A leucine on a surface loop marks this site on a Fluviicola protein containing a tetrapyrrole biosynthesis uroporphyrinogen III synthase domain. Every structure and effect described here comes from prediction, not measurement.

Target sequence: MWCWKLYWLKRMKTRSIFLSSESDSSLPVVNFCRENDLLLVRKSFISFRKVPFEIPQGWKVLFFSSPRSFDFFISEGFKLEADQQIACIGLETKKHIEESGYEVSFFGLNAGNPKEVAVEFEAWLGDRIALFPQSTKSNKTIESALPASQRIPLLVYDTVSDPVPFLNSFSVYIFTSPSNYKSFVSLNAIPEDSKVIAWGYSTAEVIMDDDAPVHFILDTATYSELLEILCKIPF

Starting minibinder, 81 residues: SEELEEEFEKNLEKLAKVLKENGYSEAKIERMFKNVNPNRIKFLAKKLPDKSNSEVIKIAIKSFLGEGAPDELFDKFIKKK

A model of the two together, with the target as the first chain:
């Protein structure tokens, strides 16, 4: 006979990880959890809607802040002119773009710290004009470091809050964006005894603005760094 | 708030019975209920202050079943005594 009261008490202490991204890029986390007998739940609390756009003229560099901004911008048959280049926030976005057959000419080493990337990108860009395919919810950190004459914002998608009740508990909560965290906490709460990992400083800031703890912050915003952090946590 | 949590626990047990009656294996039900923490219902209730305990529980059960469950499964849960 299954004792539900004892069952509920035992499940509250399961060695477990929540990740706010369902991306195929998170496969290294899936493998880590399988190899270490950890429960993993991947669930996003945001969704995305395409915004119709036309590609403006006059730019020489495309800057992508995420794999998603690239996916919504790219269409079948899109080709760079010979004097155009692609730049992006960091290594995970670079890998995604290159898997689609495009060359990345610039990426930030510390994508978890976009203010640092902004300084590096401005220096690399020189006097060229950059186009910024982005969400309606973009915080615009990279482009804000440029003179208005050197930046063209382009809305290509909308980030939509998609909160649902989430009655699971985890040892570790990993939030991959400010929007995903905000959507999660609109209906849910992080247990006080859980550890919290923020994908970068922008995400960490919104969590700390709620007076909630952040135990780890990714500097590079890579799955390699995330796995290093997870190895340090006593499950 | 303990009354809400206890009522939610009972409703989760009721849901498990409905799942068994509708062809879900014991192993599948255990996977579905893995990591469920009935205590979290109180935080959901705080975010829905205009909803009764019964309404909050129904919202939670419907969300727990998700898009992958047949729509009629939630109806069977509602109708089960």
């Amino acid at each position: 006979m299954w004792c539900w009261k004892l069952y509920w008490l035992k499940r509250m202490k399961t060695r477990s990880i929540f990740l706010s991204s369902e991306s195929d890029s998170s496969l290294p986390v899936v493998n880590f959890c399988r190899e270490n007998d950890l429960l993993l739940v991947r669930k996003s609390f945001i969704s995305f809607r395409k915004v119709p756009f036309e590609i403006p003229q006059g730019w020489k560099v495309l800057f992508f802040s995420s794999p998603r901004s690239f996916d919504f911008f790219i269409s079948e048959g899109f080709k760079l002119e010979a004097d155009q280049q692609i730049a992006c926030i960091g290594l995970e976005t670079k890998k995604h773009i290159e898997e689609s057959g495009y060359e990345v000419s610039f990426f930030g080493l510390n994508a978890g710290n976009p203010k640092e990337v902004a300084v590096e990108f401005e220096a690399w860009l020189g006097d060229r004009i950059a186009l910024f395919p982005q969400s309606t919810k973009s915080n615009k950190t990279i482009e804000s470091a440029l003179p208005a004459s050197q930046r063209i914002p382009l809305l290509v998608y909308d980030t939509v809050s998609d909160p649902v009740p989430f009655l699971n508990s985890f040892s570790v909560y990993i939030f991959t964006s400010p929007s995903n965290y905000k959507s999660f906490v609109s209906l849910n709460a992080i247990p006080e005894d859980s550890k919290v990992i923020a994908w970068g400083y922008s995400t960490a800031e919104v969590i700390m603005d709620d007076d909630a703890p952040v135990h780890f912050i990714l500097d590079t915003a890579t799955y390699s760094e995330l796995l290093e952090i997870l190895c340090k946590i006593p499950f | 708030s303990e009354e809400l949590e206890e009522e939610f626990e009972k409703n989760l047990e009721k849901l498990a019975k409905v799942l068994k009656e509708n062809g879900y294996s014991e192993a599948k039900i255990e996977r579905m209920f893995k990591n469920v923490n009935p205590n979290r219902i109180k935080f959901l209730a705080k975010k829905l202050p205009d909803k009764s305990n019964s309404e909050v529980i129904k919202i939670a059960i419907k969300s727990f079943l998700g898009e992958g469950a047949p729509d009629e499964l939630f109806d069977k849960f509602i109708k089960k005594k």

That leucine is target Leu167. The binder's central loop, residues 35 to 37, pairs with the backbone there and at target Ser169. Binder helices 1 and 2 meet target Trp4 and Trp8, helix 3 reaches target Val185 to Pro191, and helix 4 meets target Pro165. Each candidate makes replacements in the incumbent, the best binder so far.

The first candidate is Ala60Leu/Pro70Ala. Ala60, in helix 4, only grazes target Leu167, and Pro70 sits in a loop without lasting target contact. The variant is likely to bind far less avidly than the incumbent, and the starting design stays. No reliable complex emerges, so contacts cannot explain the loss, though crowding at 60 or a looser loop at 70 could contribute.

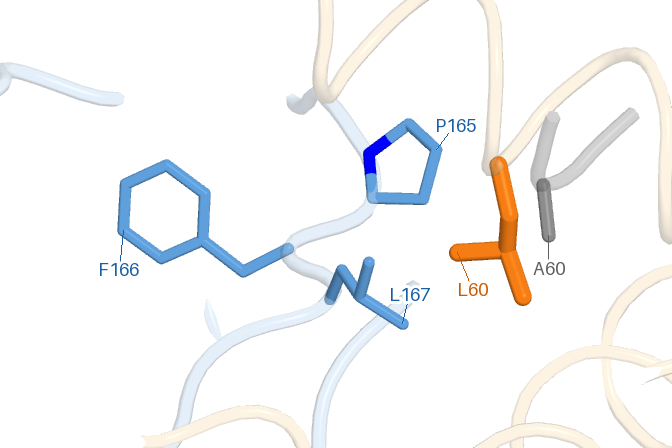
Ala60Leu beside target Pro165, Phe166 and Leu167, with the old side chain gray, the new one orange and target residues blue. In every panel, a dashed line is a polar contact in that particular model; some don't hold up in repeat predictions, and the text doesn't count them.

In Phe33Tyr/Arg40Gln, the helix 2 phenylalanine starts against target Trp4, Tyr7 and Trp8. The helix 3 arginine lies along target Leu167 and Pro191 and hydrogen-bonds to the Ala189 backbone. Modelled with the target, the variant seems no different as a binder and is not kept. Tyr33 retains the tryptophans, and Gln40 retains target Leu167 and the backbone bond, which may be enough to preserve the fit.

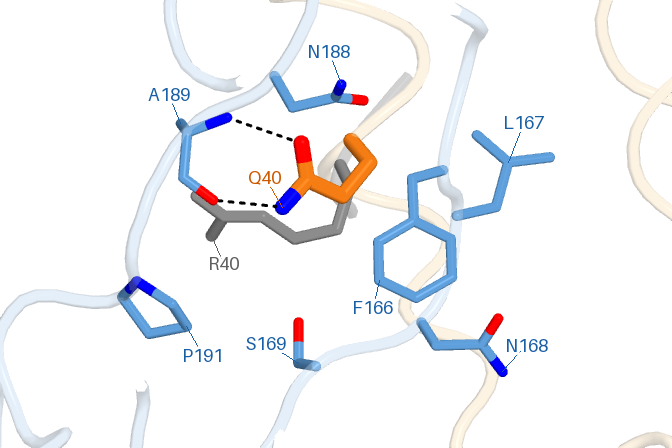
Arg40Gln near target Leu167, Ala189 and Pro191.

Phe8Leu/Arg40Gln pairs the same arginine replacement with one in helix 1, where Phe8 rests on target Leu167. The binder is expected to bind more tightly, and this candidate becomes the incumbent. Leu8 keeps the contact, binder Phe64 joins it, and Gln40 now hydrogen-bonds to target Ser169 as well as the Ala189 backbone. Smaller side chains may let the binder settle around the target loop, but neither replacement can take sole credit.

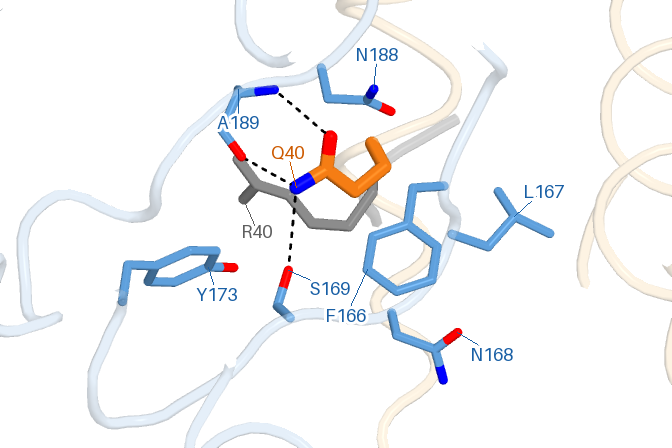
Arg40Gln among target Leu167, Ser169, Tyr173 and Ala189.

Next is Asn35Ile/Ala60Leu. Asn35 hydrogen-bonds to target Ser16 and the Ser169 backbone while touching Thr14, Leu39 and Asn168; binder Ala60 now sits against target Leu167. Predicted binding strength shrinks sharply, and the incumbent stays. The variant has no dependable bound arrangement. Isoleucine cannot make asparagine's side-chain hydrogen bonds, a plausible cause, although the added bulk at 60 is also suspect.

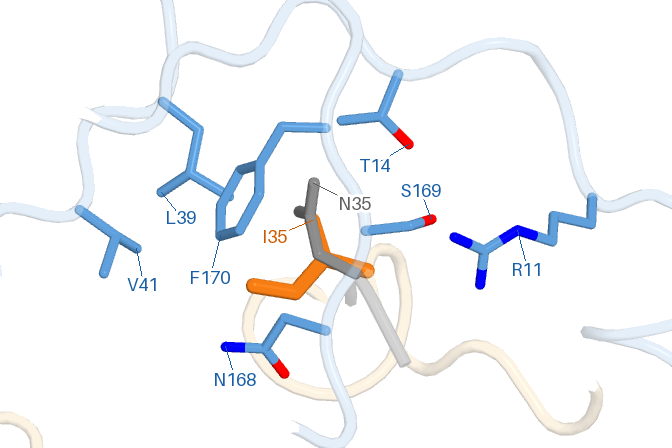
Asn35Ile near target Thr14, Leu39, Asn168 and Ser169.

Phe33Tyr/Asn37Asp changes a ring that now lacks a steady partner, and a loop asparagine that hydrogen-bonds to target Arg11, Ser169 and the Leu167 backbone. With these replacements, computed affinity rises, and both carry forward. Tyr33 meets target Trp4, Asp37 keeps its bonds except to Arg11, and binder Ile41 reaches target Leu167, while Gln40 loses its bond to target Ser169. Renewed aromatic packing may help, as may a carboxylate accepting the serine's hydrogen bond.

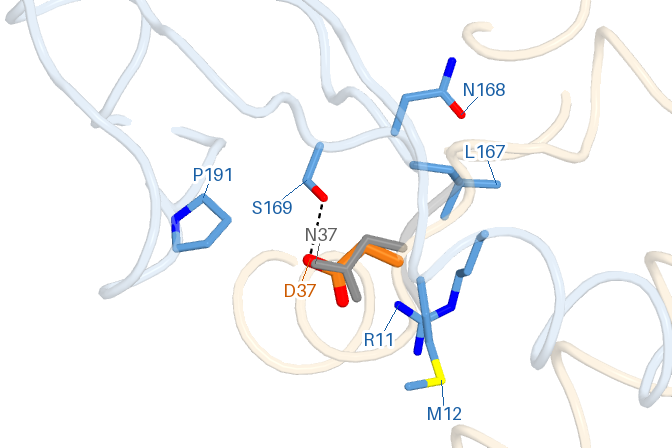
Asn37Asp beside target Arg11, Leu167 and Ser169.

Asn35Ile/Ala60Leu returns on this new background, where Asn35 hydrogen-bonds to target Thr14, Ser16 and Ser169, and Ala60 still touches target Leu167. It is probably a worse binder and is set aside. Ile35 keeps the backbone pairing and lies against target Asn168 and Phe170, but the side-chain bonds are gone. Leu60 spreads over target Pro165 to Leu167, while binder Lys47 leaves target Ser186 and Leu187. The added nonpolar contact apparently does not repay these losses.

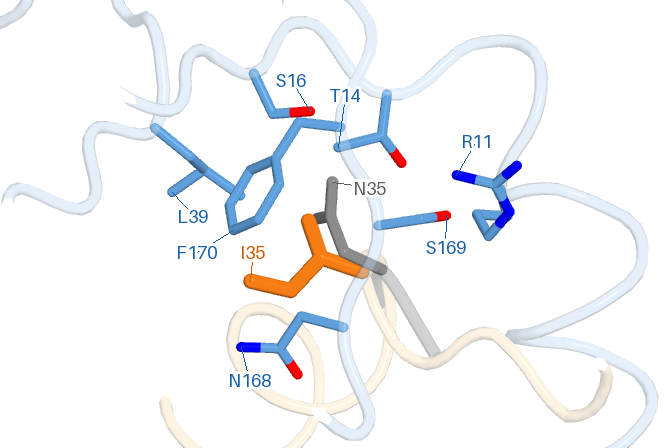
Asn35Ile among target Thr14, Ser16, Asn168, Ser169 and Phe170.

Leu8Phe/Lys80Ala restores the original ring where Leu8 touches target Leu167, and trims a lysine near the chain's end that has no regular partner. The variant is likely to bind about as well as the incumbent, which stays. Phe8 covers the same leucine and Ala80 remains unengaged. Helix 1 gains contact with the target tryptophans as helix 3 loses some packing, so position 8 appears to accept either hydrophobic residue.

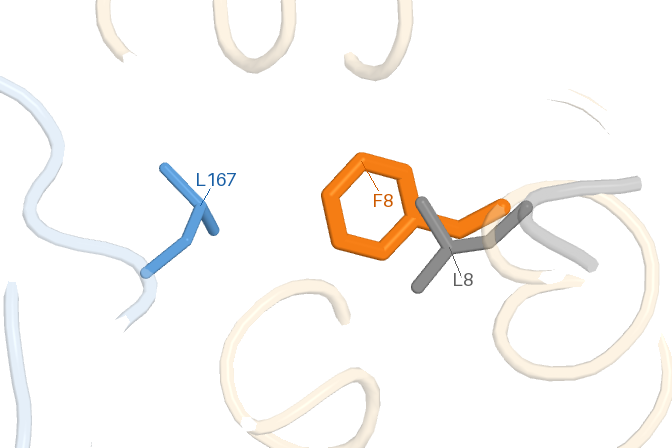
Leu8Phe next to target Leu167.

In Phe43Tyr/Glu67Gln, the helix 3 ring starts on target Leu187, Asn188 and Ala189, and the helix 4 glutamate forms a salt bridge with target Lys43. In the modelled complex the variant seems a stronger binder, and it becomes the incumbent. Tyr43 keeps the packing and adds a hydrogen bond to the target Val185 backbone, a natural role for its hydroxyl. Gln67 trades the salt bridge for contact with target Phe166, and binder Gln40 regains its bond to target Ser169. Either replacement, or both, could explain the gain.

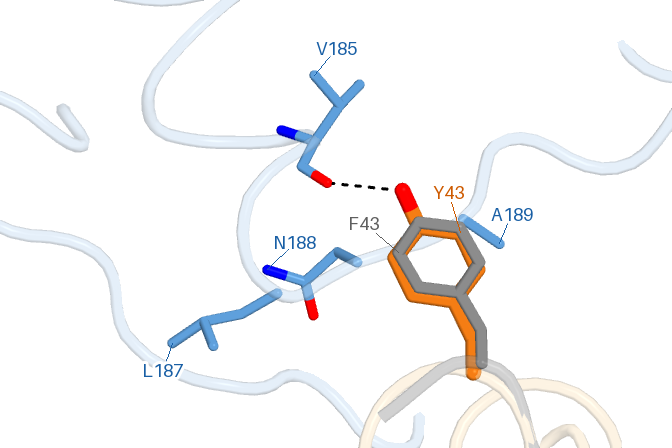
Phe43Tyr beside target Val185, Leu187, Asn188 and Ala189.

Glu6Gln/Ile41Glu alters a helix 1 glutamate without a stable target contact and a helix 3 isoleucine that leans on target Leu167. The binder is expected to bind about as tightly, and neither replacement is kept. Gln6 stays unengaged, and Glu41 only brushes the leucine. Position 41 may be peripheral, or new bonds elsewhere, such as binder Glu5 to target Trp8, may compensate.

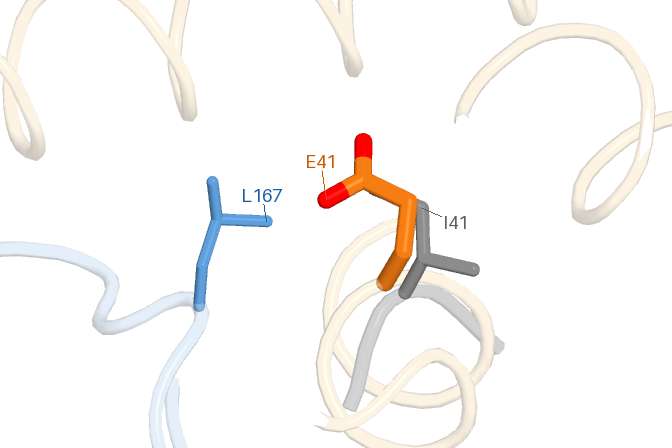
Ile41Glu next to target Leu167.

Asn35Ser/Ala60Leu shortens the side chain bonded to target Ser16 and the Ser169 backbone, and enlarges the alanine facing target Leu167. Predicted binding strength shrinks, so the incumbent stands. Ser35 keeps the backbone pairing and bonds to target Asn168, but loses asparagine's other hydrogen bonds. Leu60 touches target Pro165 and Leu167, and binder Lys47 again leaves target Leu187. Serine may be too short, or leucine may disturb the seating of helix 3.

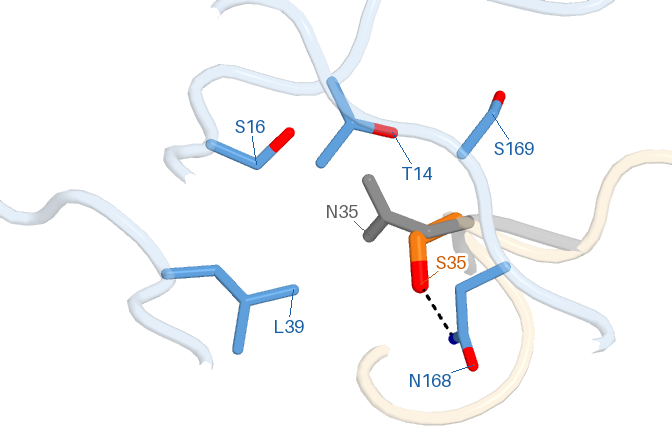
Asn35Ser among target Thr14, Ser16, Asn168 and Ser169.

Phe64Tyr/Gln67Ile changes two helix 4 residues, which rest on target Leu167 and Phe166 respectively. With this pair, computed affinity falls steeply, and the candidate is dropped. Both new side chains keep those partners, and only the contact of binder Glu13 with target Trp4 disappears. The contacts do not explain so large a loss.

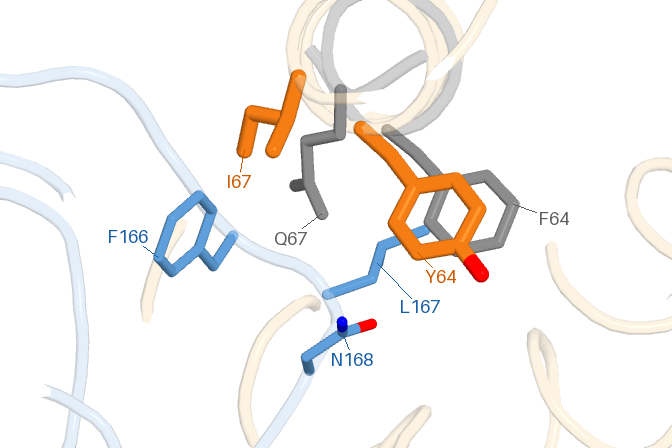
Phe64Tyr/Gln67Ile beside target Phe166, Leu167 and Asn168.

Glu13Ala/Asn35Ile replaces a helix 1 glutamate lying on target Trp4 and the asparagine bonded to target Ser16 and Ser169. The prediction is a much worse binder, which is not kept. Ala13 still touches the tryptophan, while Ile35 again preserves backbone pairing without the side-chain bonds. Because Ala60 is unchanged here, the case for asparagine at 35 strengthens, though Glu13Ala may share the cost.

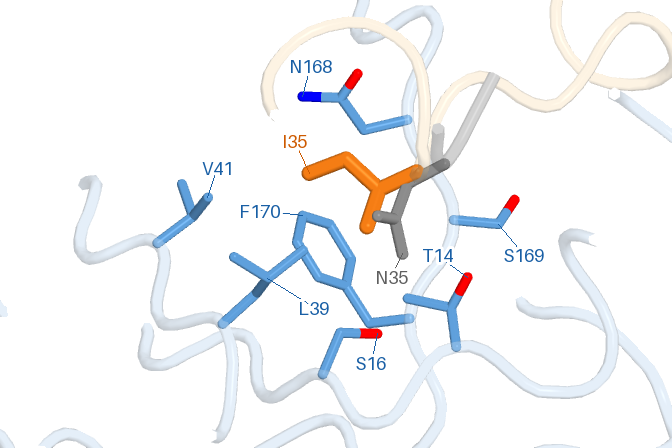
Asn35Ile near target Ser16, Asn168, Ser169 and Phe170.

Asn35Gln/Tyr43Phe lengthens that same asparagine and removes the hydroxyl from the ring bonded to target Val185. The variant is likely to bind far less avidly than the incumbent, which remains. Gln35 touches only target Leu39, losing even the backbone pairing, and Phe43 loses target Val185. The earlier incumbents carried Phe43, so an amide too long for its place may well add to any cost of that reversal.

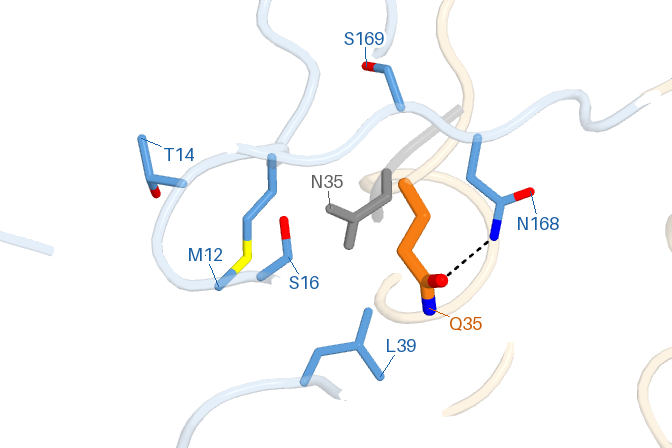
Asn35Gln among target Ser16, Leu39, Asn168 and Ser169.

In Leu12Arg/Ile29Lys, the helix 1 leucine starts against target Trp4 and Trp8, while the helix 2 isoleucine has no consistent target partner. As modelled, the variant seems a much weaker binder and is discarded. The binder shifts: Arg12 meets target Trp2, Leu8 leaves target Leu167, and Lys29 finds no steady partner. Arginine may substitute poorly for compact hydrophobic packing, and either new charge could disturb the binder's own fold.

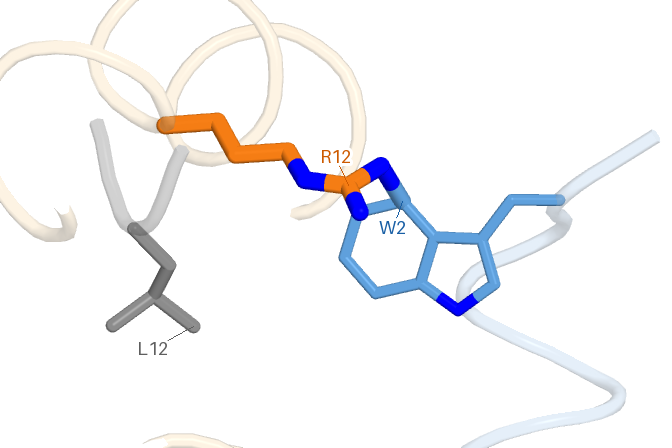
Leu12Arg near target Trp2, with the old binder superimposed on the new pose.

Glu26Met/Asp37Val replaces a helix 2 glutamate that skims target Trp2 and the loop aspartate bonded to target Ser169 and the Leu167 backbone. The binder is expected to bind far less tightly, and the incumbent stays. There is no trustworthy complex to inspect. Both asparagine and aspartate at 37 can hydrogen-bond to the serine, so nonpolar, branched valine is the likelier cause, though it is not tested alone.

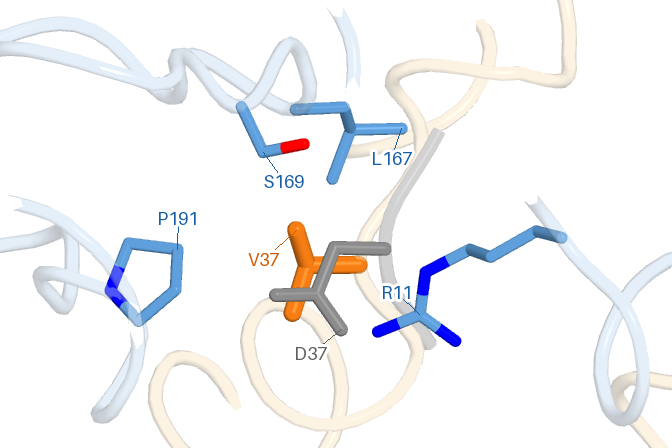
Asp37Val near target Arg11, Leu167, Ser169 and Pro191.

The best design overall is Phe8Leu/Phe33Tyr/Asn37Asp/Arg40Gln/Phe43Tyr/Glu67Gln. Its interface is confidently modelled, and it is predicted to bind far better than the starting design.

Final sequence: SEELEEELEKNLEKLAKVLKENGYSEAKIERMYKNVDPNQIKYLAKKLPDKSNSEVIKIAIKSFLGQGAPDELFDKFIKKK

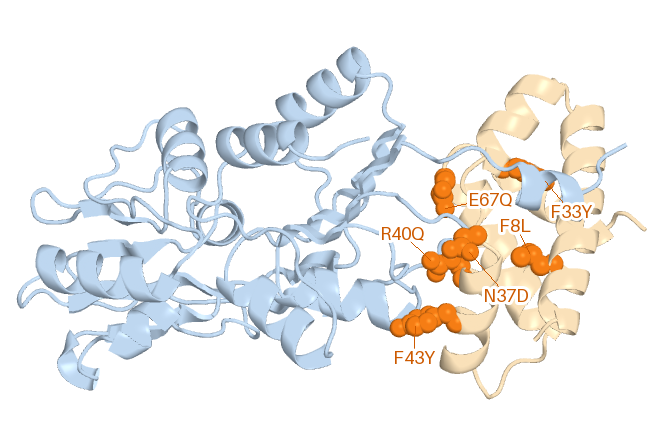
The whole final complex, with the target pale blue, the binder pale orange and side chains that differ from the start as orange spheres.

The predictions favor a polar binder loop paired with the target backbone at Leu167 and Ser169, with hydrophobic packing around that leucine. Since replacements come in pairs, preferences at single positions are inferences. The loop does best with asparagine at 35, reaching target Ser16 and Ser169, and a short hydrogen-bond acceptor such as aspartate at 37. Around target Leu167, the favored binder residues are leucine or phenylalanine at 8, alanine at 60 and phenylalanine at 64, with Gln40 also bridging target Ser169 and Ala189. Position 41 seems more forgiving.

On the flanks, the predictions favor binder Leu12 and Tyr33 against the target's N-terminal aromatics, Tyr43 bonded to the target Val185 backbone, and Gln67 beside target Phe166. They argue against isoleucine, serine or glutamine at 35, valine at 37, leucine at 60, positive charges at 12 and 29 together, and the Phe64Tyr/Gln67Ile pair. Above all, they disfavor trading the central loop's hydrogen bonds for extra hydrophobic bulk.